# Reading an antibody's grip on an acyl carrier protein

The target is an acyl carrier protein from Arcobacteraceae, a member of the family that ferries growing fatty acid chains between enzymes. The binder is an antibody Fv, a heavy and a light variable domain.

Target sequence: MENVDKRVLKVLKSINSIGNFENSNNFLVDGLVDSLDIIRLITLLETEFEISINALDIVPENFDSINSIIKLINSKN

Starting binder, heavy then light chain: VH: QVQLKQSGPGLVQPSQSLSITCTVSGFSLTSYGIHWVRQSPGKGLEWLGVIESDGNTDYNTPFTSRLSINKDNSKSQVFFKMNSLQSNDTAIYYCARTKSKNNDYLAYWGQGTLVTVSA VL: DILLTQSPVILSVSPGERVSFSCRASQSIFILLHWYQQRTNGSPRLLIKYASDSADGIPSRFSGSGSGTDFTLSINSVESEDIADYYCQQTSSDQDTFGAGTKLELK

Predicted structure:
Amino acid sequence: MENVDKRVLKVLKSINSIGNFENSNNFLVDGLVDSLDIIRLITLLETEFEISINALDIVPENFDSINSIIKLINSKN
Amino acid sequence: QVQLKQSGPGLVQPSQSLSITCTVSGFSLTSYGIHWVRQSPGKGLEWLGVIESDGNTDYNTPFTSRLSINKDNSKSQVFFKMNSLQSNDTAIYYCARTKSKNNDYLAYWGQGTLVTVSA
Amino acid sequence: DILLTQSPVILSVSPGERVSFSCRASQSIFILLHWYQQRTNGSPRLLIKYASDSADGIPSRFSGSGSGTDFTLSINSVESEDIADYYCQQTSSDQDTFGAGTKLELK
Repeated sequence: MENVDKRVLKVLKSINSIGNFENSNNFLVDGLVDSLDIIRLITLLETEFEISINALDIVPENFDSINSIIKLINSKN
Repeated sequence: QVQLKQSGPGLVQPSQSLSITCTVSGFSLTSYGIHWVRQSPGKGLEWLGVIESDGNTDYNTPFTSRLSINKDNSKSQVFFKMNSLQSNDTAIYYCARTKSKNNDYLAYWGQGTLVTVSA
Repeated sequence: DILLTQSPVILSVSPGERVSFSCRASQSIFILLHWYQQRTNGSPRLLIKYASDSADGIPSRFSGSGSGTDFTLSINSVESEDIADYYCQQTSSDQDTFGAGTKLELK
């Protein structure tokens, strides 16, 4: 199975194939994703990692960096 | 409760093969992969490979030509085999399991199997 | 391959002292860095996962921090049972790797 960071990056690249997510500390500030992209991201993460992302988890700081997404995924395991 | 119990080995002569059985309980091998790690005075902890829940294996590059990991899901056993041992293969060998299917840190460890390769 | 460099090789402390263990990765591993304790004759024991998250049953005196390339394990008040070897592990590459370890000993 691919490593968590590579799986997260693959999901992000499916939303924005040219985005430099690896070097971003905040995807929204850096313009790599918009509000609609976050909705798509949630669905894709739920499918990829077989997790459930609850309404309380849906805040920008949980989805705006690779580190934040990895922490969120770990909290659901 | 999750347990991993390893067979005891012993003294291995140079160029011979090592076989270790890791018998698991408290979980199914169809749900979790089993990793193998060894610990030697010269190189410390080395990740050797994994057999995943679906049976796919991945081996650390230096070991690909001489390492074979297999399992029997119905017996809850994982079989570690390494060929062509030399003195620098003297180590404690561990089997280990991750906490969940989506992570790769090793939360559960076997007791270790000391393997000594005679000089 | 990703190289993990642990420093120092040995930490000598008295009970009650605060200590810190360093692990530096040769490239960014985000937060995919985990810490293990190994007592004499024991198997490795997971302490900290994903840089900062405590594993089940780990005393609160253990904490972890860092991201990217620089990571720290801390014990805020060392107890005699903490005498052990400590290892970091990265899981960002397909070939998992460990640091060489830091030995914690009593003065």

Binder residues carry the prefix H: or L:, and target residues have none. Numbering runs sequentially along each chain, so it is not an antibody scheme such as Kabat.

## The site

The starting antibody sits across the target's first helix, near D5, and its last, from I66 to N74, with F49 and the N77 tail at the edge. These surfaces mix greasy patches with charged and amide side chains.

The light chain covers most of this. In CDR-L1, L:F30 lies against D5, E22 and I66, L:I31 against N67, I70 and K71, and L:L32 against D5 and I70. In CDR-L2, L:Y50 covers I70 and N74, while L:S52 and L:D53 hold K71. CDR-L3 runs along N3 and D5. From the heavy chain, H:N102 in CDR-H3 reaches F49 and N77.

Structures and outcomes alike come from a prediction model's view of the interface; nothing here was measured in a lab. Each candidate is compared with the incumbent, the best design so far.

## H:D58Y + L:F30Y + L:S93T

H:D58, in CDR-H2, has no lasting contact with the target. L:F30 rests on D5, E22 and I66. L:S93, in CDR-L3, makes a backbone hydrogen bond to N3.

After H:D58Y + L:F30Y + L:S93T, the predicted affinity for the target is higher, and the candidate becomes the incumbent. H:Y58 now lies against M1 and hydrogen-bonds to its backbone. L:Y30 keeps D5 and I66, while L:T93 only grazes N3. The new tyrosine contact at M1 may help, but the mutations came together and none can be credited alone.

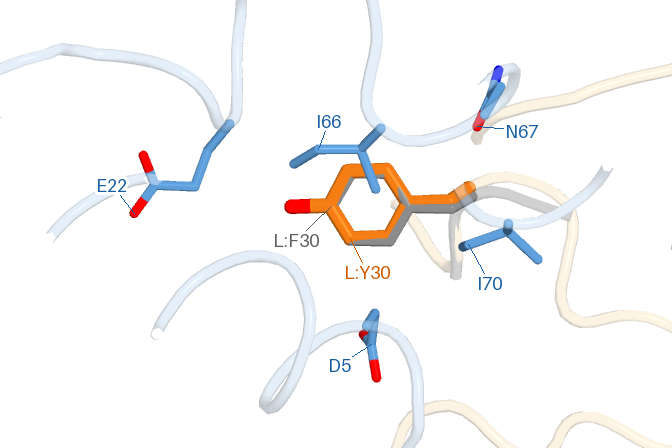
L:F30Y beside target residues D5, E22, I66, N67 and I70, with the old side chain gray, the new one orange and the target blue. In every panel, a dashed line is a polar contact in that particular model; a bond that most other predictions lack is treated as absent in the text.

## H:K101R

H:K101, in CDR-H3, forms a salt bridge with E50.

Against the target, H:K101R makes for a worse binder by prediction, so the incumbent stays. H:R101 keeps both the positive charge and the salt bridge with E50. The listed contacts therefore don't explain the loss.

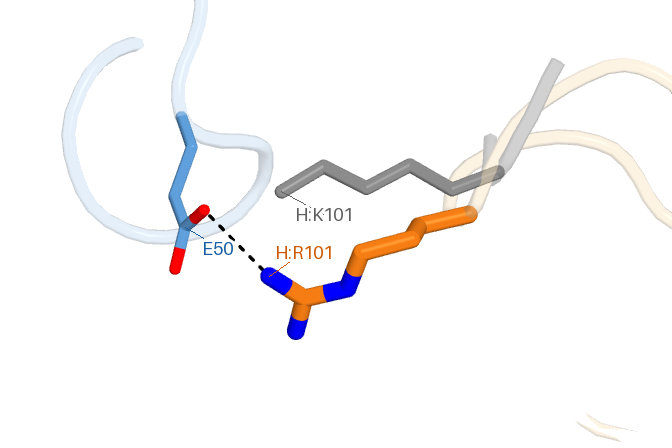
H:K101R facing target residue E50.

## L:Y50L

L:Y50, in CDR-L2, lies flat against I70 and N74.

Following L:Y50L, the modelled complex shows improved binding, and the mutation is carried forward. L:L50 still covers N74 but gives up I70. Meanwhile the heavy chain gains: H:N102 touches I73, and H:Y105 both hydrogen-bonds to N74 and rests on it. A plausible reading is that the smaller leucine leaves room for CDR-H3 to come closer.

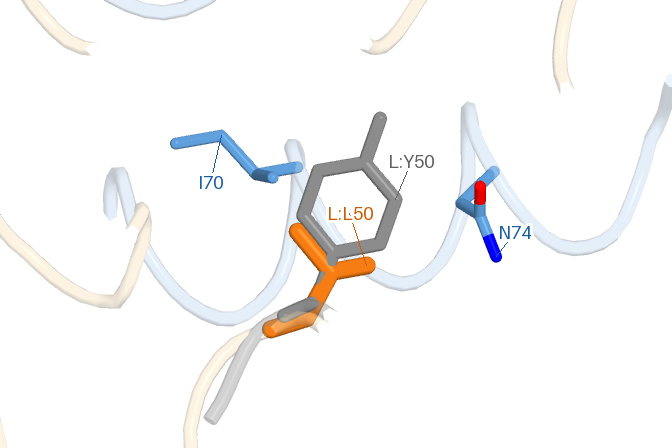
L:Y50L beside target residues I70 and N74.

## H:S100N + L:L32G + L:L50E

In the incumbent, H:S100 hydrogen-bonds to N74 and N77. L:L32 sits against V4, D5 and I70, and L:L50 against N74.

Binding after H:S100N + L:L32G + L:L50E is predicted to be far worse than that of the incumbent, which stays. L:G32 has no side chain to offer and loses its contacts. L:E50 holds N74 and adds a backbone hydrogen bond to K71, yet H:Y105 lets go of N74. The lost greasy contact at L:32 probably hurts, though the bundle hides each mutation's share.

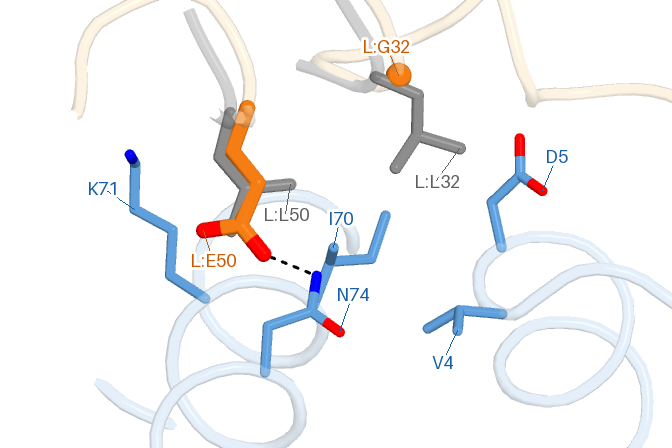
L:L50E and L:L32G near target residues V4, D5, I70, K71 and N74.

## L:I31L

L:I31, in CDR-L1, nestles against N67, I70 and K71.

After L:I31L, the predicted affinity is lower, and the incumbent stays. L:L31 touches the same residues and even adds a backbone hydrogen bond to N67. Leucine is the same size as isoleucine and just as greasy, so the contacts give no reason for the drop.

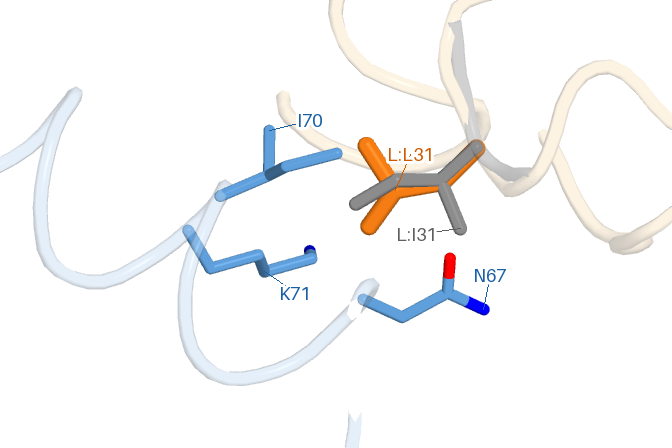
L:I31L against target residues N67, I70 and K71.

## L:S92A

L:S92, in CDR-L3, hydrogen-bonds to D5 through its side chain and to K6 through its backbone.

Against the target, L:S92A makes for a worse predicted binder, and the incumbent stays. L:A92 merely skims N3, D5 and K6. Alanine lacks the hydroxyl, so the lost hydrogen bond to D5 is the likely cost.

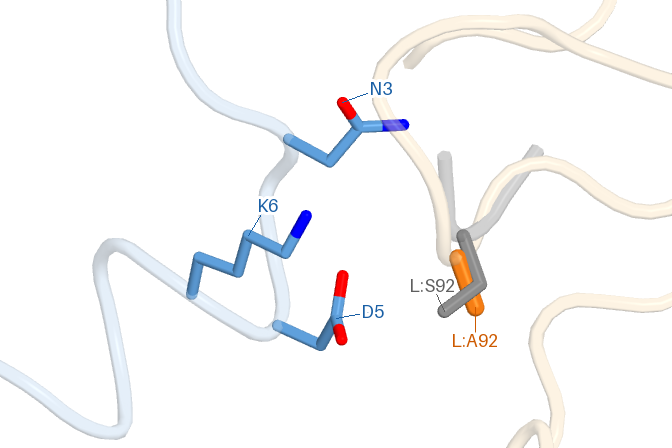
L:S92A near target residues N3, D5 and K6.

## L:D53S

L:D53, in CDR-L2, rests on K71 and forms a salt bridge with it.

Following L:D53S, the modelled complex shows essentially unchanged binding, and the incumbent is kept. That is despite real losses: L:S53 has no lasting contact, L:S52 drops its hydrogen bond to K71, and backbone hydrogen bonds from L:T93 and L:D94 to N3 disappear. The salt bridge seems to add little in the model, perhaps because stripping water from both charges offsets the gain.

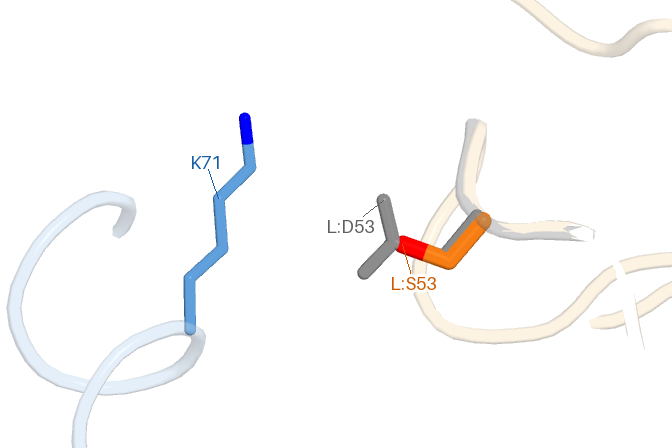
L:D53S facing target residue K71.

## L:Y30I + L:S92D + L:T93K

L:Y30 lies on D5 and I66. L:S92 holds D5 and K6, and L:T93 makes a backbone hydrogen bond to N3.

Binding after L:Y30I + L:S92D + L:T93K is predicted to be far worse than that of the incumbent, which stays. L:I30 keeps D5 but loses I66. L:D92 puts a negative charge close to that of D5, and L:K93 scarcely meets N3. Repulsion between the acids is a likely contributor, though not a proven sole cause.

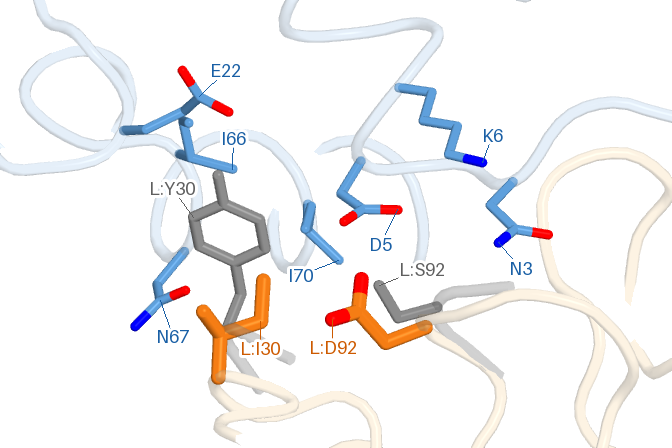
L:Y30I and L:S92D near target residues N3, D5, K6, E22, I66, N67 and I70.

## H:Y105V + L:S92N + L:D94I

H:Y105, in CDR-H3, hydrogen-bonds to N74 and lies against it. L:S92 holds D5 and K6, and L:D94 makes a backbone hydrogen bond to N3.

After H:Y105V + L:S92N + L:D94I, the predicted affinity is far lower, and the incumbent stays. H:V105 reaches nothing lasting, as valine has neither the ring nor the hydroxyl. L:N92 still hydrogen-bonds to D5 but no longer to K6, and L:I94 gains M1. Losing the tyrosine's hold on N74 may matter, but the mutations can't be separated here.

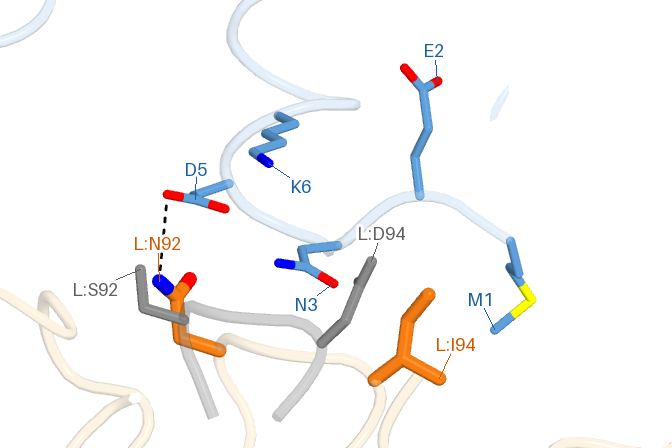
L:S92N and L:D94I beside target residues M1, E2, N3, D5 and K6.

## L:Y30G

L:Y30, in CDR-L1, spreads over D5 and I66.

Against the target, L:Y30G makes for a far worse predicted binder, and the incumbent stays. L:G30 only brushes N67. With this mutation alone, the likely reason is simple: the aromatic surface is gone.

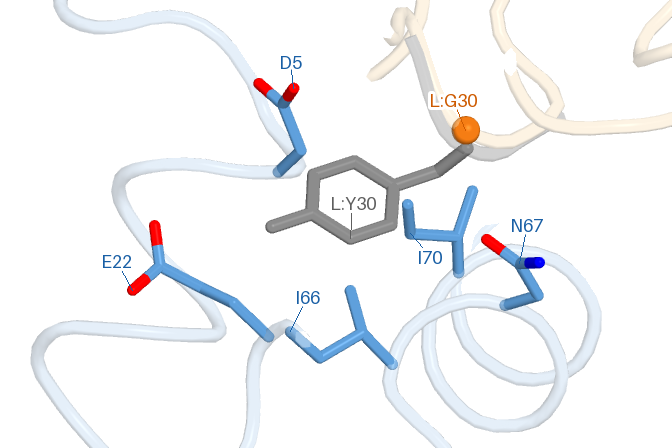
L:Y30G near target residues D5, E22, I66, N67 and I70.

## L:Y30Q

The same tyrosine, L:Y30, with its contacts to D5 and I66, now becomes glutamine.

Following L:Y30Q, the modelled complex shows badly impaired binding, and the incumbent stays. L:Q30 still touches I66 but not D5. Glutamine is long and polar but has no ring, and probably covers this patch less well.

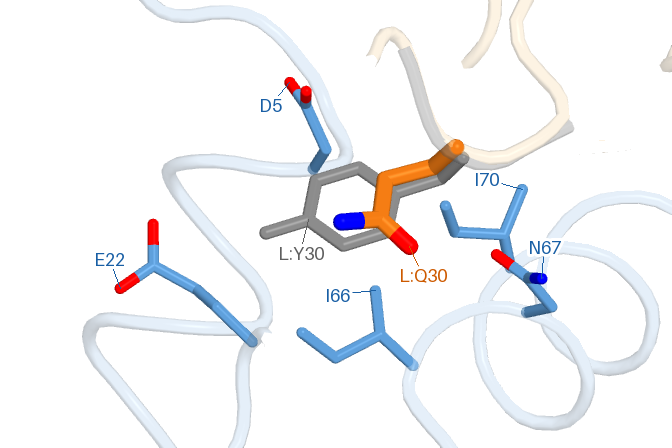
L:Y30Q near target residues D5, E22, I66, N67 and I70.

## L:I31Y

L:I31 sits against N67, I70 and K71.

Binding after L:I31Y is predicted to be far worse than that of the incumbent, which stays. The model can't place L:Y31 with confidence, so its contacts are unknown. Tyrosine is much bulkier than isoleucine and may not fit here.

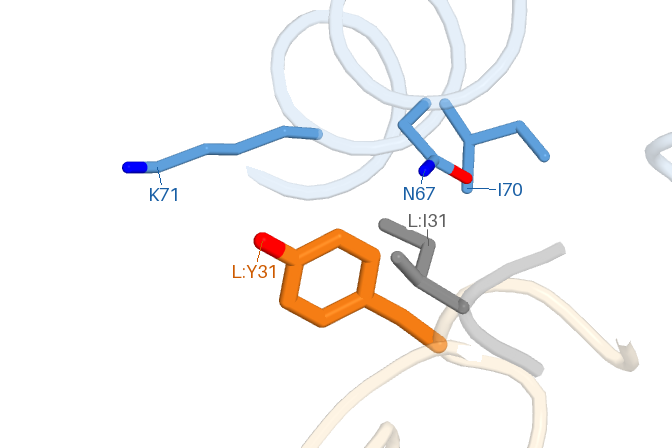
L:I31Y by target residues N67, I70 and K71.

## L:S92N

L:S92 hydrogen-bonds to D5 through its side chain and to K6 through its backbone.

After L:S92N, the predicted affinity is far lower, and the incumbent stays. L:N92 keeps both partners and adds a backbone hydrogen bond to N3. Elsewhere, H:Y105 no longer rests on N74, and L:D94 loses its backbone hydrogen bond to N3. The larger asparagine may disturb the fit around it.

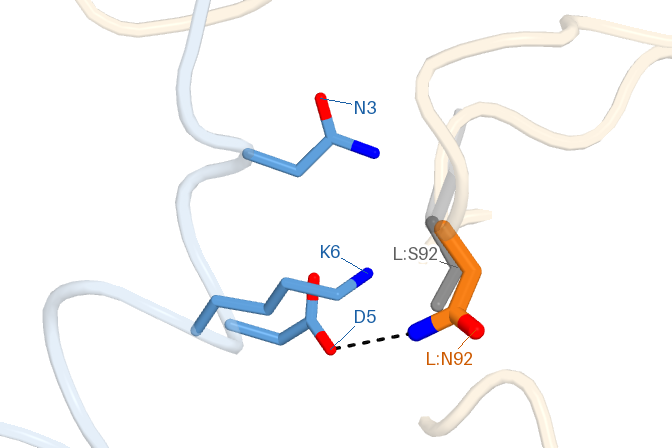
L:S92N beside target residues N3, D5 and K6.

## L:Y30K

L:Y30 rests on D5 and I66, with the acidic E22 nearby.

Against the target, L:Y30K makes for a far worse predicted binder, and the incumbent stays. Yet L:K30 touches D5 and I66 and forms salt bridges with D5 and E22. On this evidence, matching charge does not replace the aromatic ring.

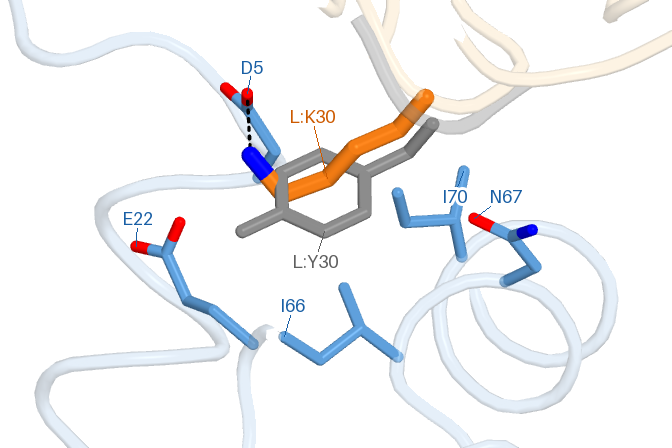
L:Y30K near target residues D5, E22, I66, N67 and I70.

## L:L32Q

L:L32, in CDR-L1, lies against V4, D5 and I70.

Following L:L32Q, the modelled complex shows impaired binding, and the incumbent stays. L:Q32 keeps D5 and I70 but loses V4, and H:Y58 drops its hydrogen bond to the backbone of M1. A polar side chain is probably a poorer match for V4 and I70.

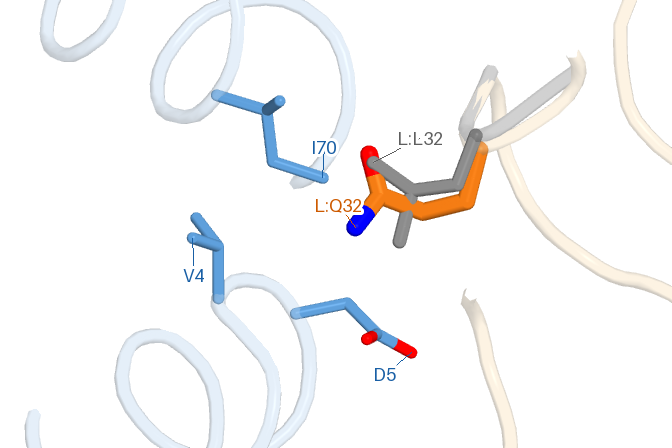
L:L32Q against target residues V4, D5 and I70.

## H:S100L + H:N102I + L:L50D

H:S100 hydrogen-bonds to N74 and N77. H:N102 hydrogen-bonds to R7 and to the backbone of F49, and rests on F49 and I73. L:L50 covers N74.

Binding after H:S100L + H:N102I + L:L50D is predicted to be far worse than that of the incumbent, which stays. None of the new residues is placed with confidence. Leucine and isoleucine can't make the side-chain hydrogen bonds of the serine and asparagine they replace, a plausible part of the loss, but the blame can't be divided.

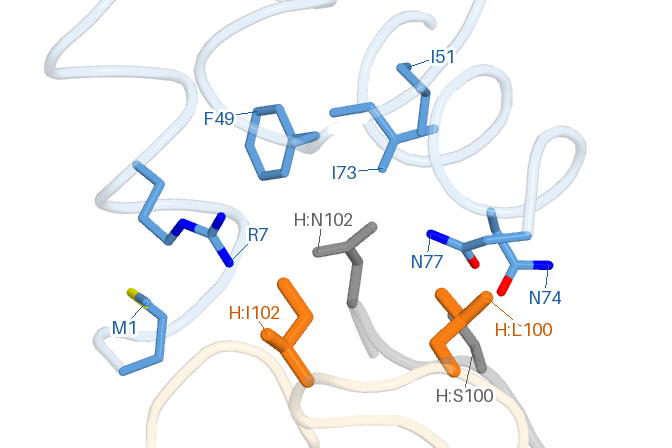
H:N102I and H:S100L, laid onto the earlier design's pose, near target residues M1, R7, F49, I51, I73, N74 and N77.

## L:T93F

L:T93, in CDR-L3, makes a backbone hydrogen bond to N3.

After L:T93F, the predicted affinity is higher, and the candidate becomes the incumbent. L:F93 touches N3 and K6 only lightly, while L:D94 now hydrogen-bonds to N3 through its side chain instead of its backbone. These modest changes don't clearly explain the gain.

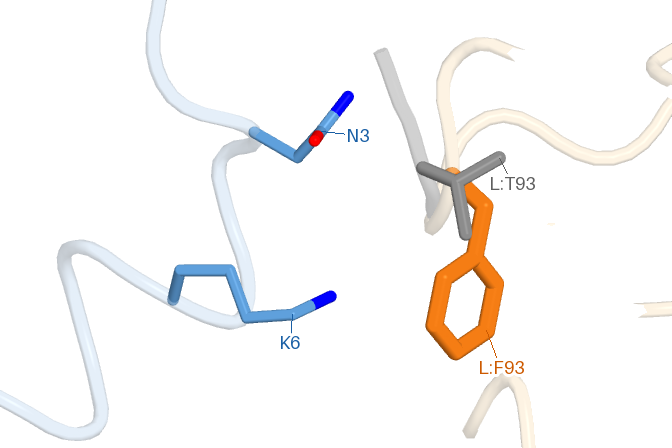
L:T93F near target residues N3 and K6.

## L:S92A + L:F93Y + L:D94E

L:S92 hydrogen-bonds to D5 and K6, L:F93 lightly touches N3 and K6, and L:D94 hydrogen-bonds to N3.

Against the target, L:S92A + L:F93Y + L:D94E makes for a worse predicted binder, and the incumbent stays. L:E94 gains a salt bridge with K6, and L:Y93 makes backbone hydrogen bonds to N3 and D5. L:A92, however, has only faint contacts, and H:Y105 no longer rests on N74. The missing serine hydroxyl is a likely factor, as when L:S92A stood alone.

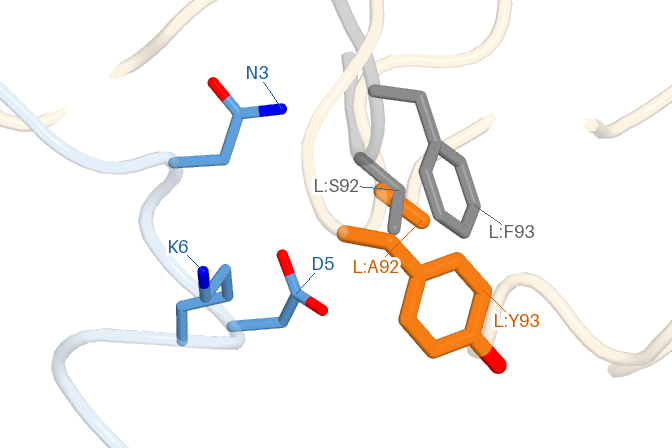
L:S92A and L:F93Y beside target residues N3, D5 and K6.

## The final design

The best design is the L:T93F candidate. It differs from the start by H:D58Y, L:F30Y, L:Y50L and L:S93F, and its predicted binding is far better than the start's.

Final binder, heavy then light chain: VH: QVQLKQSGPGLVQPSQSLSITCTVSGFSLTSYGIHWVRQSPGKGLEWLGVIESDGNTYYNTPFTSRLSINKDNSKSQVFFKMNSLQSNDTAIYYCARTKSKNNDYLAYWGQGTLVTVSA VL: DILLTQSPVILSVSPGERVSFSCRASQSIYILLHWYQQRTNGSPRLLIKLASDSADGIPSRFSGSGSGTDFTLSINSVESEDIADYYCQQTSFDQDTFGAGTKLELK

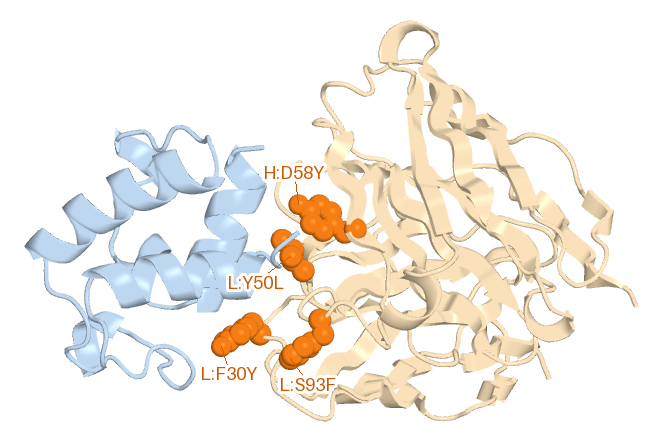
The whole final complex, with the target pale blue, the binder pale orange and the side chains that differ from the start as orange spheres.

## What this target wants from a binder

The predictions favor a greasy, well-fitted CDR-L1. Position L:30 wants an aromatic ring over D5 and I66: glycine, glutamine and lysine each fare far worse alone, even with lysine's salt bridges. Phenylalanine and tyrosine were never compared in isolation. L:31 favors isoleucine over leucine, and strongly over tyrosine. L:32 favors leucine against V4 and I70.

At L:92, between D5 and K6, the predictions favor a small hydroxyl side chain. Alanine is worse and asparagine far worse, and an acid facing D5 looks risky, though it was only seen in a bundle. At L:93, phenylalanine beats threonine for reasons the contacts leave open.

At L:50, leucine beats tyrosine, and the acids appear only in failing bundles. The heavy chain's H:S100, H:N102 and H:Y105 seem worth keeping for their hold on F49, N74 and N77, but they too changed only in company. H:K101 is favored over arginine, and a tyrosine at H:58 may help at M1.

Finally, be wary of counting on charge alone. Removing the salt bridge to K71 changes little, and adding new ones at L:30 doesn't rescue the lost ring.